User: The target is a bacterial IS200/IS605 family transposase: MQNYRKTPHITYDCKYHLVWLTKYRKKVMTGIIADRAREIIRGVCKENEVEIIKGHISKDHVHLIVSVPPYLSINKLAQDLKSKSSYKMLQENRELSKIFWGRHLWARGYFVATYGNITDEMIMEYIENQDEATENDDSFTVTD
The starting design is a 74-residue minibinder: QFVGAIGLTPEEAADMAEYLLDRLEAPPAPLSPRQRRAARKLKRFIRMSKTDPEAGARGFYAYLDAVDRRRRRQ

Predicted structure:
């Protein structure tokens, strides 16, 4: 295990809650659309050496618990996740493109918290309660 | 580092506050005193956002900043 010195925006491997919403809270993250978002998000995390500890896609939001290497800011990760998934999904799906005028799938902003802080009480219960059929090692789920 | 929200428009801040409130009020656990205070503040920001979205958003951001400052002192 590797630990680095800690500064306000430079940290050793650290776990975060990351939550973002669909634009207008549209309930579009269902079925094959949600499965595709999960696939893209997994790809971006893999490209950046980010481990998804647990995650959930609901109809109008994404909640991830991630372990992030010290060279990557959480803001950069969030922007990459949101921009790549928005671009690819709007390009691949005409109905999504019509709903969002081909512009932005996600709300502009996001919520972030380090794992284990006081707001975990609000967030951890949510993602733990969304644990569905956890057959073997499926830590990134989608609500049907 | 921390607890925060980044880049939310006033409408999005209201939406995020509603999401967080929904998490706090998910069944069936009774709320702790800290959770009850959080729920009351979130409800206030959501209510304010209906008539003054920018003031609601300012309240929401200030609340998260205060939580973050308490977290850092530990």
């Amino acid at each position: 295990m590797q630990n680095y010195r800690k500064t306000p925006h430079i940290t050793y491997d650290c776990k975060y809650h990351l939550v973002w919403l669909t634009k207008y809270r549209k309930k579009v993250m269902t079925g094959i659309i949600a499965d595709r978002a999960r696939e893209i998000i997994r790809g971006v995390c893999k490209e950046n050496e980010v481990e998804i500890i647990k995650g959930h896609i609901s109809k109008d939001h994404v909640h991830l618990i991630v372990s992030v290497p010290p060279y990557l800011s959480i803001n950069k990760l969030a922007q990459d996740l949101k921009s790549k998934s928005s671009y690819k999904m709007l390009q691949e799906n005409r109905e999504l493109s019509k709903i969002f005028w081909g512009r932005h799938l996600w709300a502009r902003g996001y919520f972030v918290a380090t794992y284990g802080n006081i707001t975990d009480e609000m967030i951890m219960e949510y993602i733990e309660n969304q644990d569905e059929a956890t057959e073997n090692d499926d830590s990134f789920t989608v609500t049907d | 580092q921390f607890v925060g929200a980044i880049g939310l428009t006033p409408e999005e801040a209201a939406d995020m506050a509603e999401y967080l409130l929904d998490r706090l009020e998910a069944p069936p656990a009774p709320l702790s005193p800290r959770q009850r205070r959080a729920a009351r503040k979130l409800k206030r920001f959501i209510r304010m956002s209906k008539t003054d979205p920018e003031a609601g958003a300012r309240g929401f951001y200030a609340y998260l900043d205060a939580v973050d400052r308490r977290r850092r002192r530990q």
How does it sit?

Reply: The binder's strand pairs with a target strand, with backbone hydrogen bonds from binder F2, G4 and I6 to target T114, V112 and Y110. On the binder's first helix, M16, Y19 and L20 cover a hydrophobic patch including target L21 and F111, while E12 forms a salt bridge with target K23 and hydrogen bonds to the backbone of target R108 and G109. All structures and binding outcomes here are computed predictions, not measurements. Each variant is built on and compared with the best design so far, the template.

User: What do D15->F and Q35->M do?

Reply: Predicted affinity decreases sharply. Binder D15 rests against target R25, and Q35, on the second helix, grazes target E121 and E125. The variant cannot be placed reliably, so neither edit can be singled out.

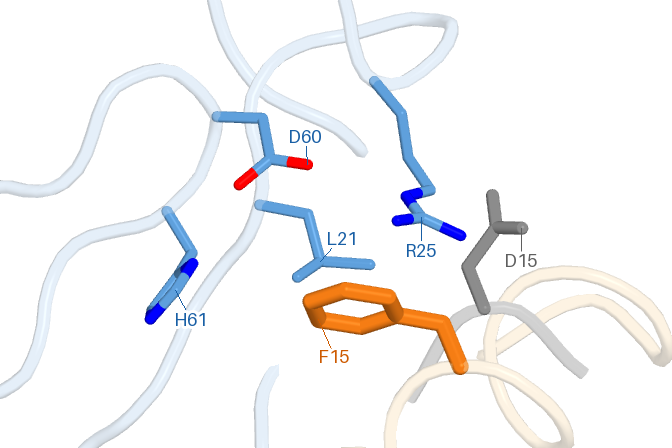
D15->F, with the old side chain gray, the new one orange, and target L21, R25, D60 and H61 blue. These views use one predicted model apiece and draw its polar contacts as dashes; the discussion ignores those that don't recur across predictions.

User: And A5->M, in the strand?

Reply: The modelled interaction gets much weaker. Alanine only brushes target Y110 and F111, and with methionine no dependable binding mode emerges. There may be little room beside the paired strands.

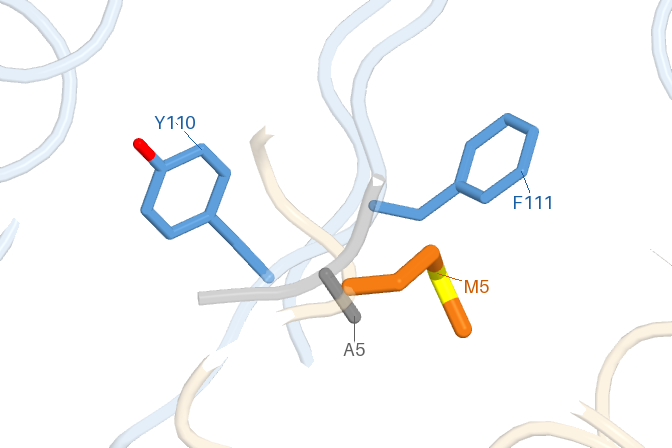
A5->M beside target Y110 and F111.

User: What about V3->S with E12->D?

Reply: The pair is predicted to impair binding severely. Binder V3 contacts target F111 and A113, whereas serine reaches only A113. Aspartate keeps the salt bridge to target K23 but loses the hydrogen bond to G109 and the packing against R108. Reduced hydrophobic cover and shorter reach may both matter.

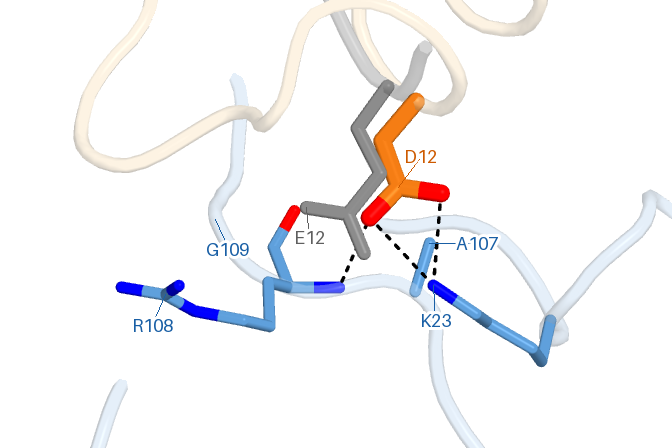
E12->D with target K23, A107, R108 and G109.

User: How do G4->Y and L20->Y fare?

Reply: The predicted effect is strongly negative. Binder G4 pairs with target V112, and L20 lies against target F111 and I123. The variant's placement is uncertain, though either large ring could plausibly crowd the interface.

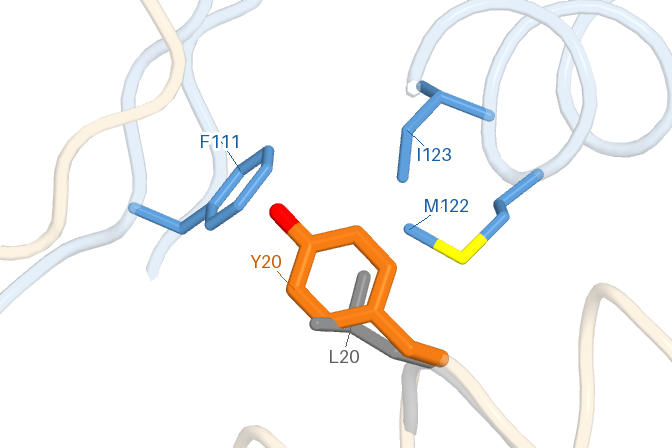
L20->Y laid onto the template's pose, near target F111, M122 and I123.

User: What happens with V3->L and E12->K?

Reply: There is a large decrease in predicted affinity, and no trustworthy pose. Lysine puts a positive charge where glutamate pairs with target K23, so repulsion is plausible. Leucine could also fit poorly against target F111 and A113.

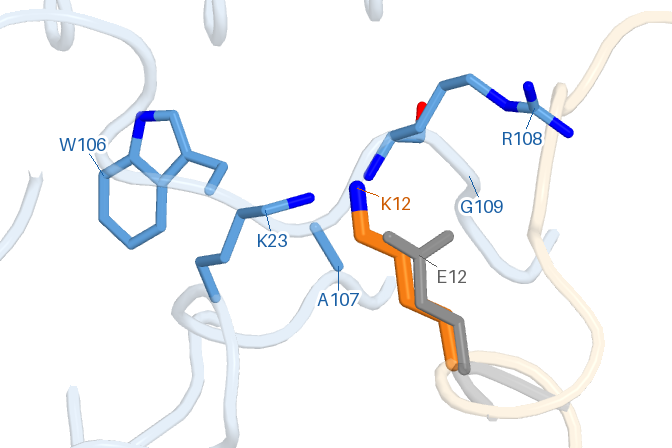
E12->K overlaid on the template's pose, with target K23, W106, A107, R108 and G109.

User: And A5->Y?

Reply: This is predicted to impair binding greatly. As with methionine, the binder finds no convincing position, which suggests that the space beside target Y110 and F111 suits a small side chain.

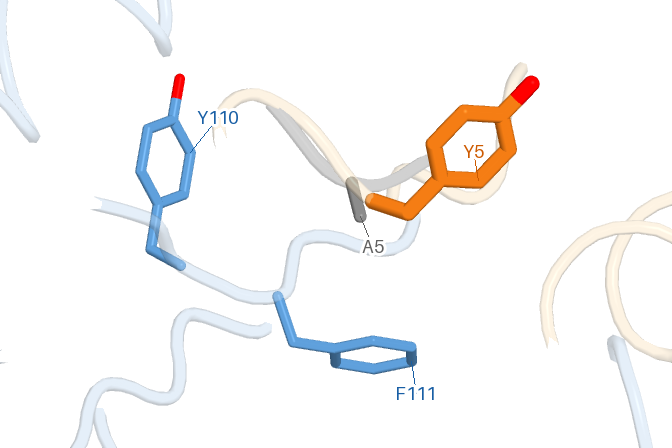
A5->Y next to target Y110 and F111.

User: What about L8->A and E11->A?

Reply: The modelled interaction gets far weaker, leaving the pose unresolved. Binder L8, in the loop after the strand, leans on target G109, while E11 has no lasting target contact. Losing the leucine's packing is a possible cause, but it is not tested alone.

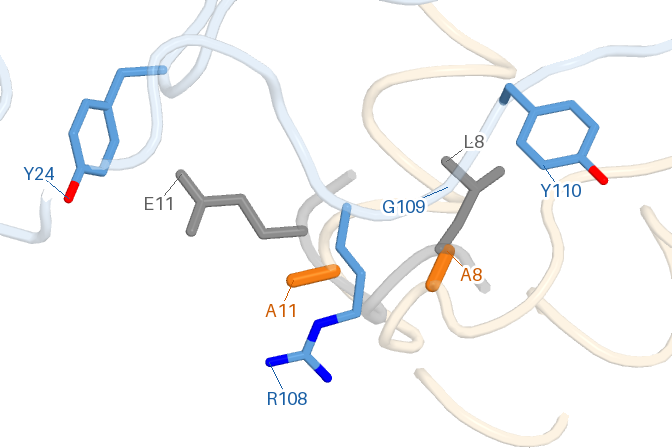
L8->A and E11->A near target Y24, R108, G109 and Y110.

User: What do R34->M and V67->W do?

Reply: Predicted affinity increases, and this variant becomes the template. At binder position 34, a salt bridge to target E121 gives way to packing against T119 and M122. On the third helix, V67 makes no steady contact, but tryptophan reaches target T119, D120 and I123. Added nonpolar contact probably helps, though the edits' contributions cannot be separated.

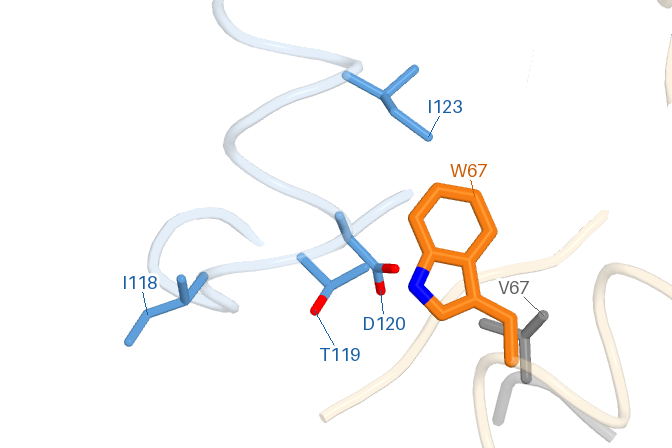
V67->W with target I118, T119, D120 and I123.

User: How about I6->L with E12->D?

Reply: The predicted effect is negative, so the template stays. Leucine preserves the backbone pairing and packing with target Y110. Aspartate makes a salt bridge to target K23, absent in this template, but again gives up the G109 hydrogen bond and R108 packing. Binder G7 also loses its bond to target R108 in both aspartate variants, suggesting that glutamate's length helps hold this target loop.

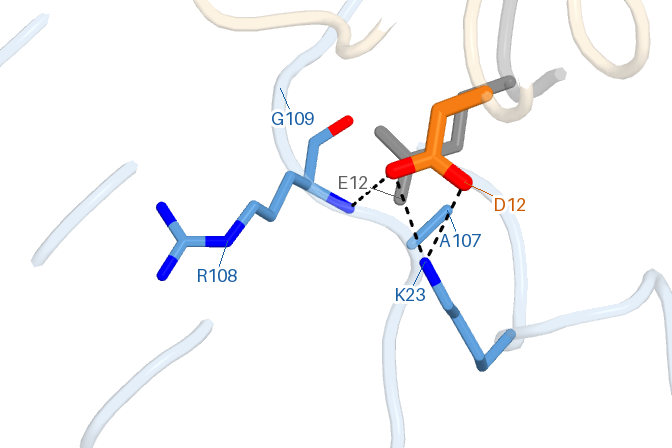
E12->D beside target K23, A107, R108 and G109.

User: And V3->A with Y19->H?

Reply: Predicted affinity decreases steeply. Alanine retains contact with target A113 but loses F111 and D120. Histidine still meets target L21 and H61 but no longer target V19. Both smaller residues probably leave the hydrophobic patch less well covered.

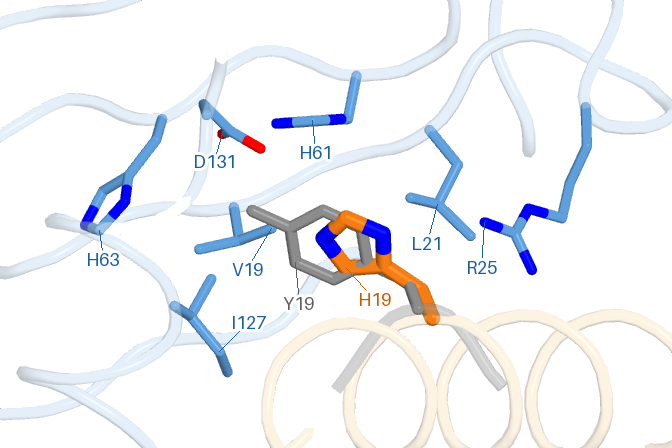
Y19->H among target residues including V19, L21 and H61.

User: What comes of R23->K and A29->L?

Reply: Predicted affinity is essentially unchanged, and neither edit is kept. Lysine retains arginine's salt bridge to target D131 and contact with I127, but loses Q130. In the binder loop, A29 packs against and hydrogen bonds to target Y126, which leucine only skims. The contacts do not explain why these losses cost so little.

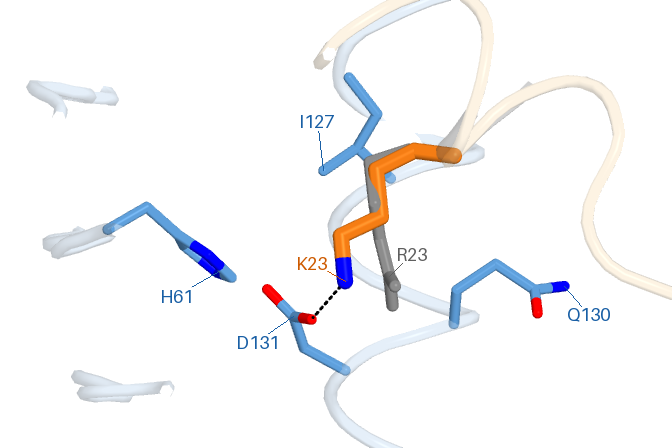
R23->K with target H61, I127, Q130 and D131.

User: What about L31->F and Q35->M?

Reply: The modelled interaction stays about as strong, so the template stands. Binder L31 touches target Y126 from the loop, whereas phenylalanine finds no steady partner. Methionine keeps glutamine's contact with target Y126 but lacks its hydrogen bond to the M122 backbone. This region seems fairly tolerant.

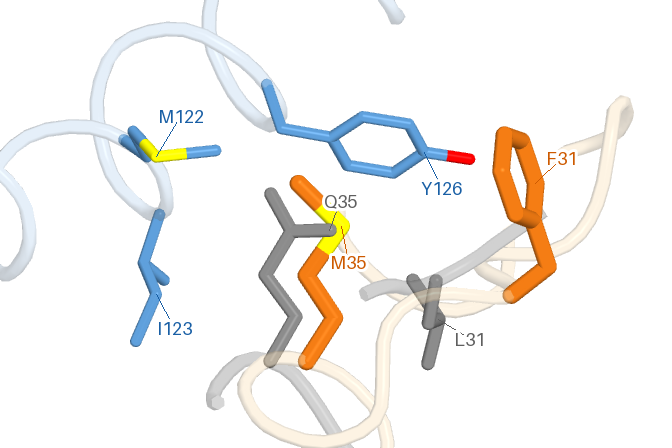
Q35->M and L31->F near target M122, I123 and Y126.

User: And A29->P?

Reply: The predicted effect is heavily negative, with no reliable pose. Binder A29 makes a backbone hydrogen bond to target Y126. Since the leucine variant loses that bond at little cost, proline's restriction of the loop's shape is the likelier cause.

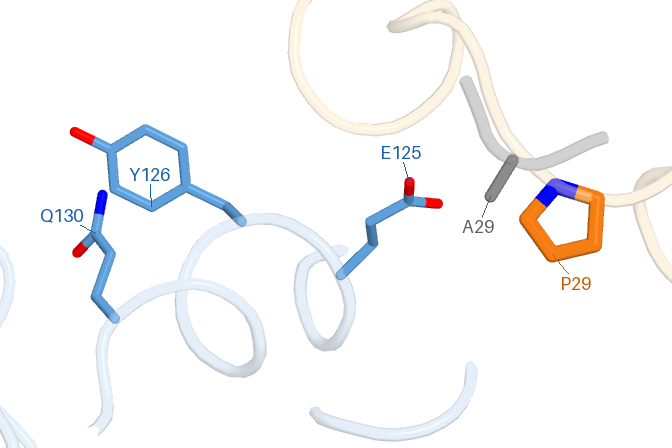
A29->P beside target E125, Y126 and Q130.

User: What does Q35->N do?

Reply: It is predicted to improve binding and joins the template. Glutamine hydrogen bonds to the backbone of target M122 and rests on Y126, while asparagine packs against M122. The shorter amide may fit this target helix more comfortably, but the contacts do not clearly explain the gain.

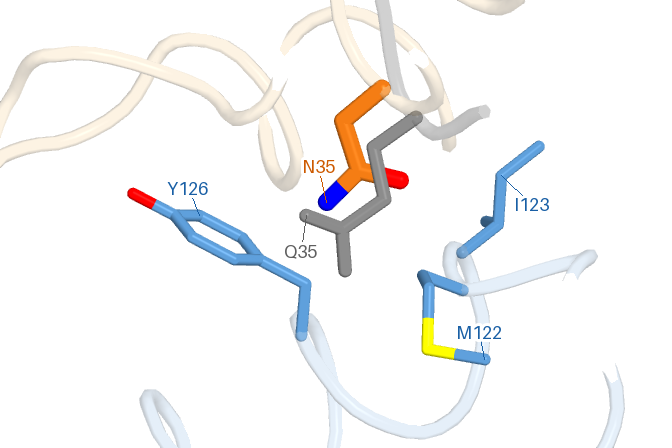
Q35->N with target M122, I123 and Y126.

User: How do Y19->F and L64->Y fare?

Reply: The modelled interaction gets much weaker. Phenylalanine keeps contact with target V19, L21 and H61, and tyrosine on the third helix adds target M122 to leucine's F111 contact. However, the binder shifts, and its R23 loses target I127 and the salt bridge to D131. Either the missing hydroxyl or the added bulk could be responsible.

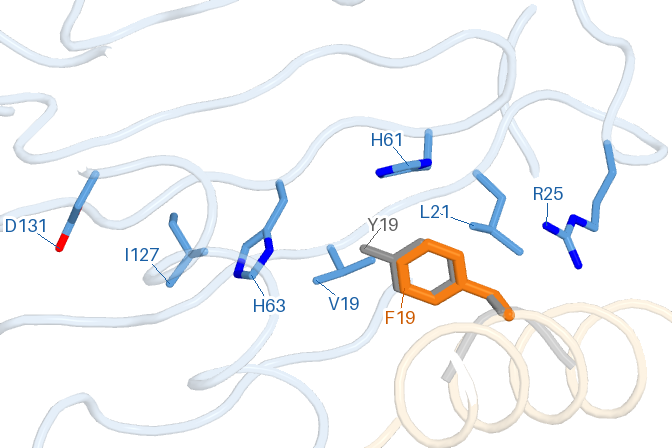
Y19->F among target residues including V19, L21, H61 and D131.

User: And D15->L with L20->M?

Reply: Predicted affinity increases, and both edits are carried forward. Aspartate contacts only target R25, while leucine also reaches Y24, whose ring suits a nonpolar neighbour. Methionine keeps the contact with target F111, which binder W67 now touches too. Broader hydrophobic packing may outweigh losses elsewhere, such as binder V3's contact with target A113, but neither edit is isolated.

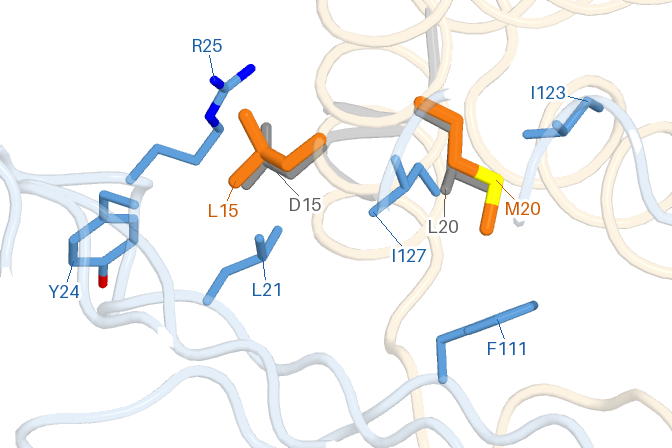
L20->M and D15->L with target residues including Y24, R25 and F111.

User: Which design is best overall?

Reply: The one carrying D15->L, L20->M, R34->M, Q35->N and V67->W. Its interface is confidently modelled, and its predicted binding is far stronger than the starting design's.
Its sequence is: QFVGAIGLTPEEAALMAEYMLDRLEAPPAPLSPMNRRAARKLKRFIRMSKTDPEAGARGFYAYLDAWDRRRRRQ

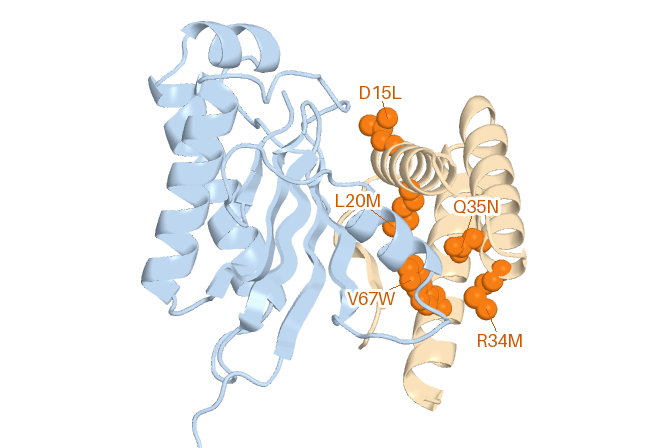
The final complex, with the target pale blue, the binder pale orange and the side chains that differ from the start as orange spheres.

User: What does this target want from a binder?

Reply: The predictions favor backbone pairing from binder F2, G4 and I6 to target T114, V112 and Y110, with valine at binder position 3 and a small residue at 5. They favor glutamate at 12, long enough to engage both target K23 and the R108 and G109 backbone.

They also favor broad hydrophobic cover: binder M16, Y19, M20 and L64 over the patch around target L21 and F111, binder L15 against target Y24, and binder W67 against target F111 and I123. Around these, binder N35 suits target M122, and a positive side chain at binder position 23 pairs with target D131.

The clearest things to avoid in the binder are bulk at 5 and proline at 29. On the less certain evidence of paired edits, the predictions also disfavor shortening or reversing the charge of E12, shrinking V3, L8 or Y19, and placing tyrosine at 4, 20 or 64.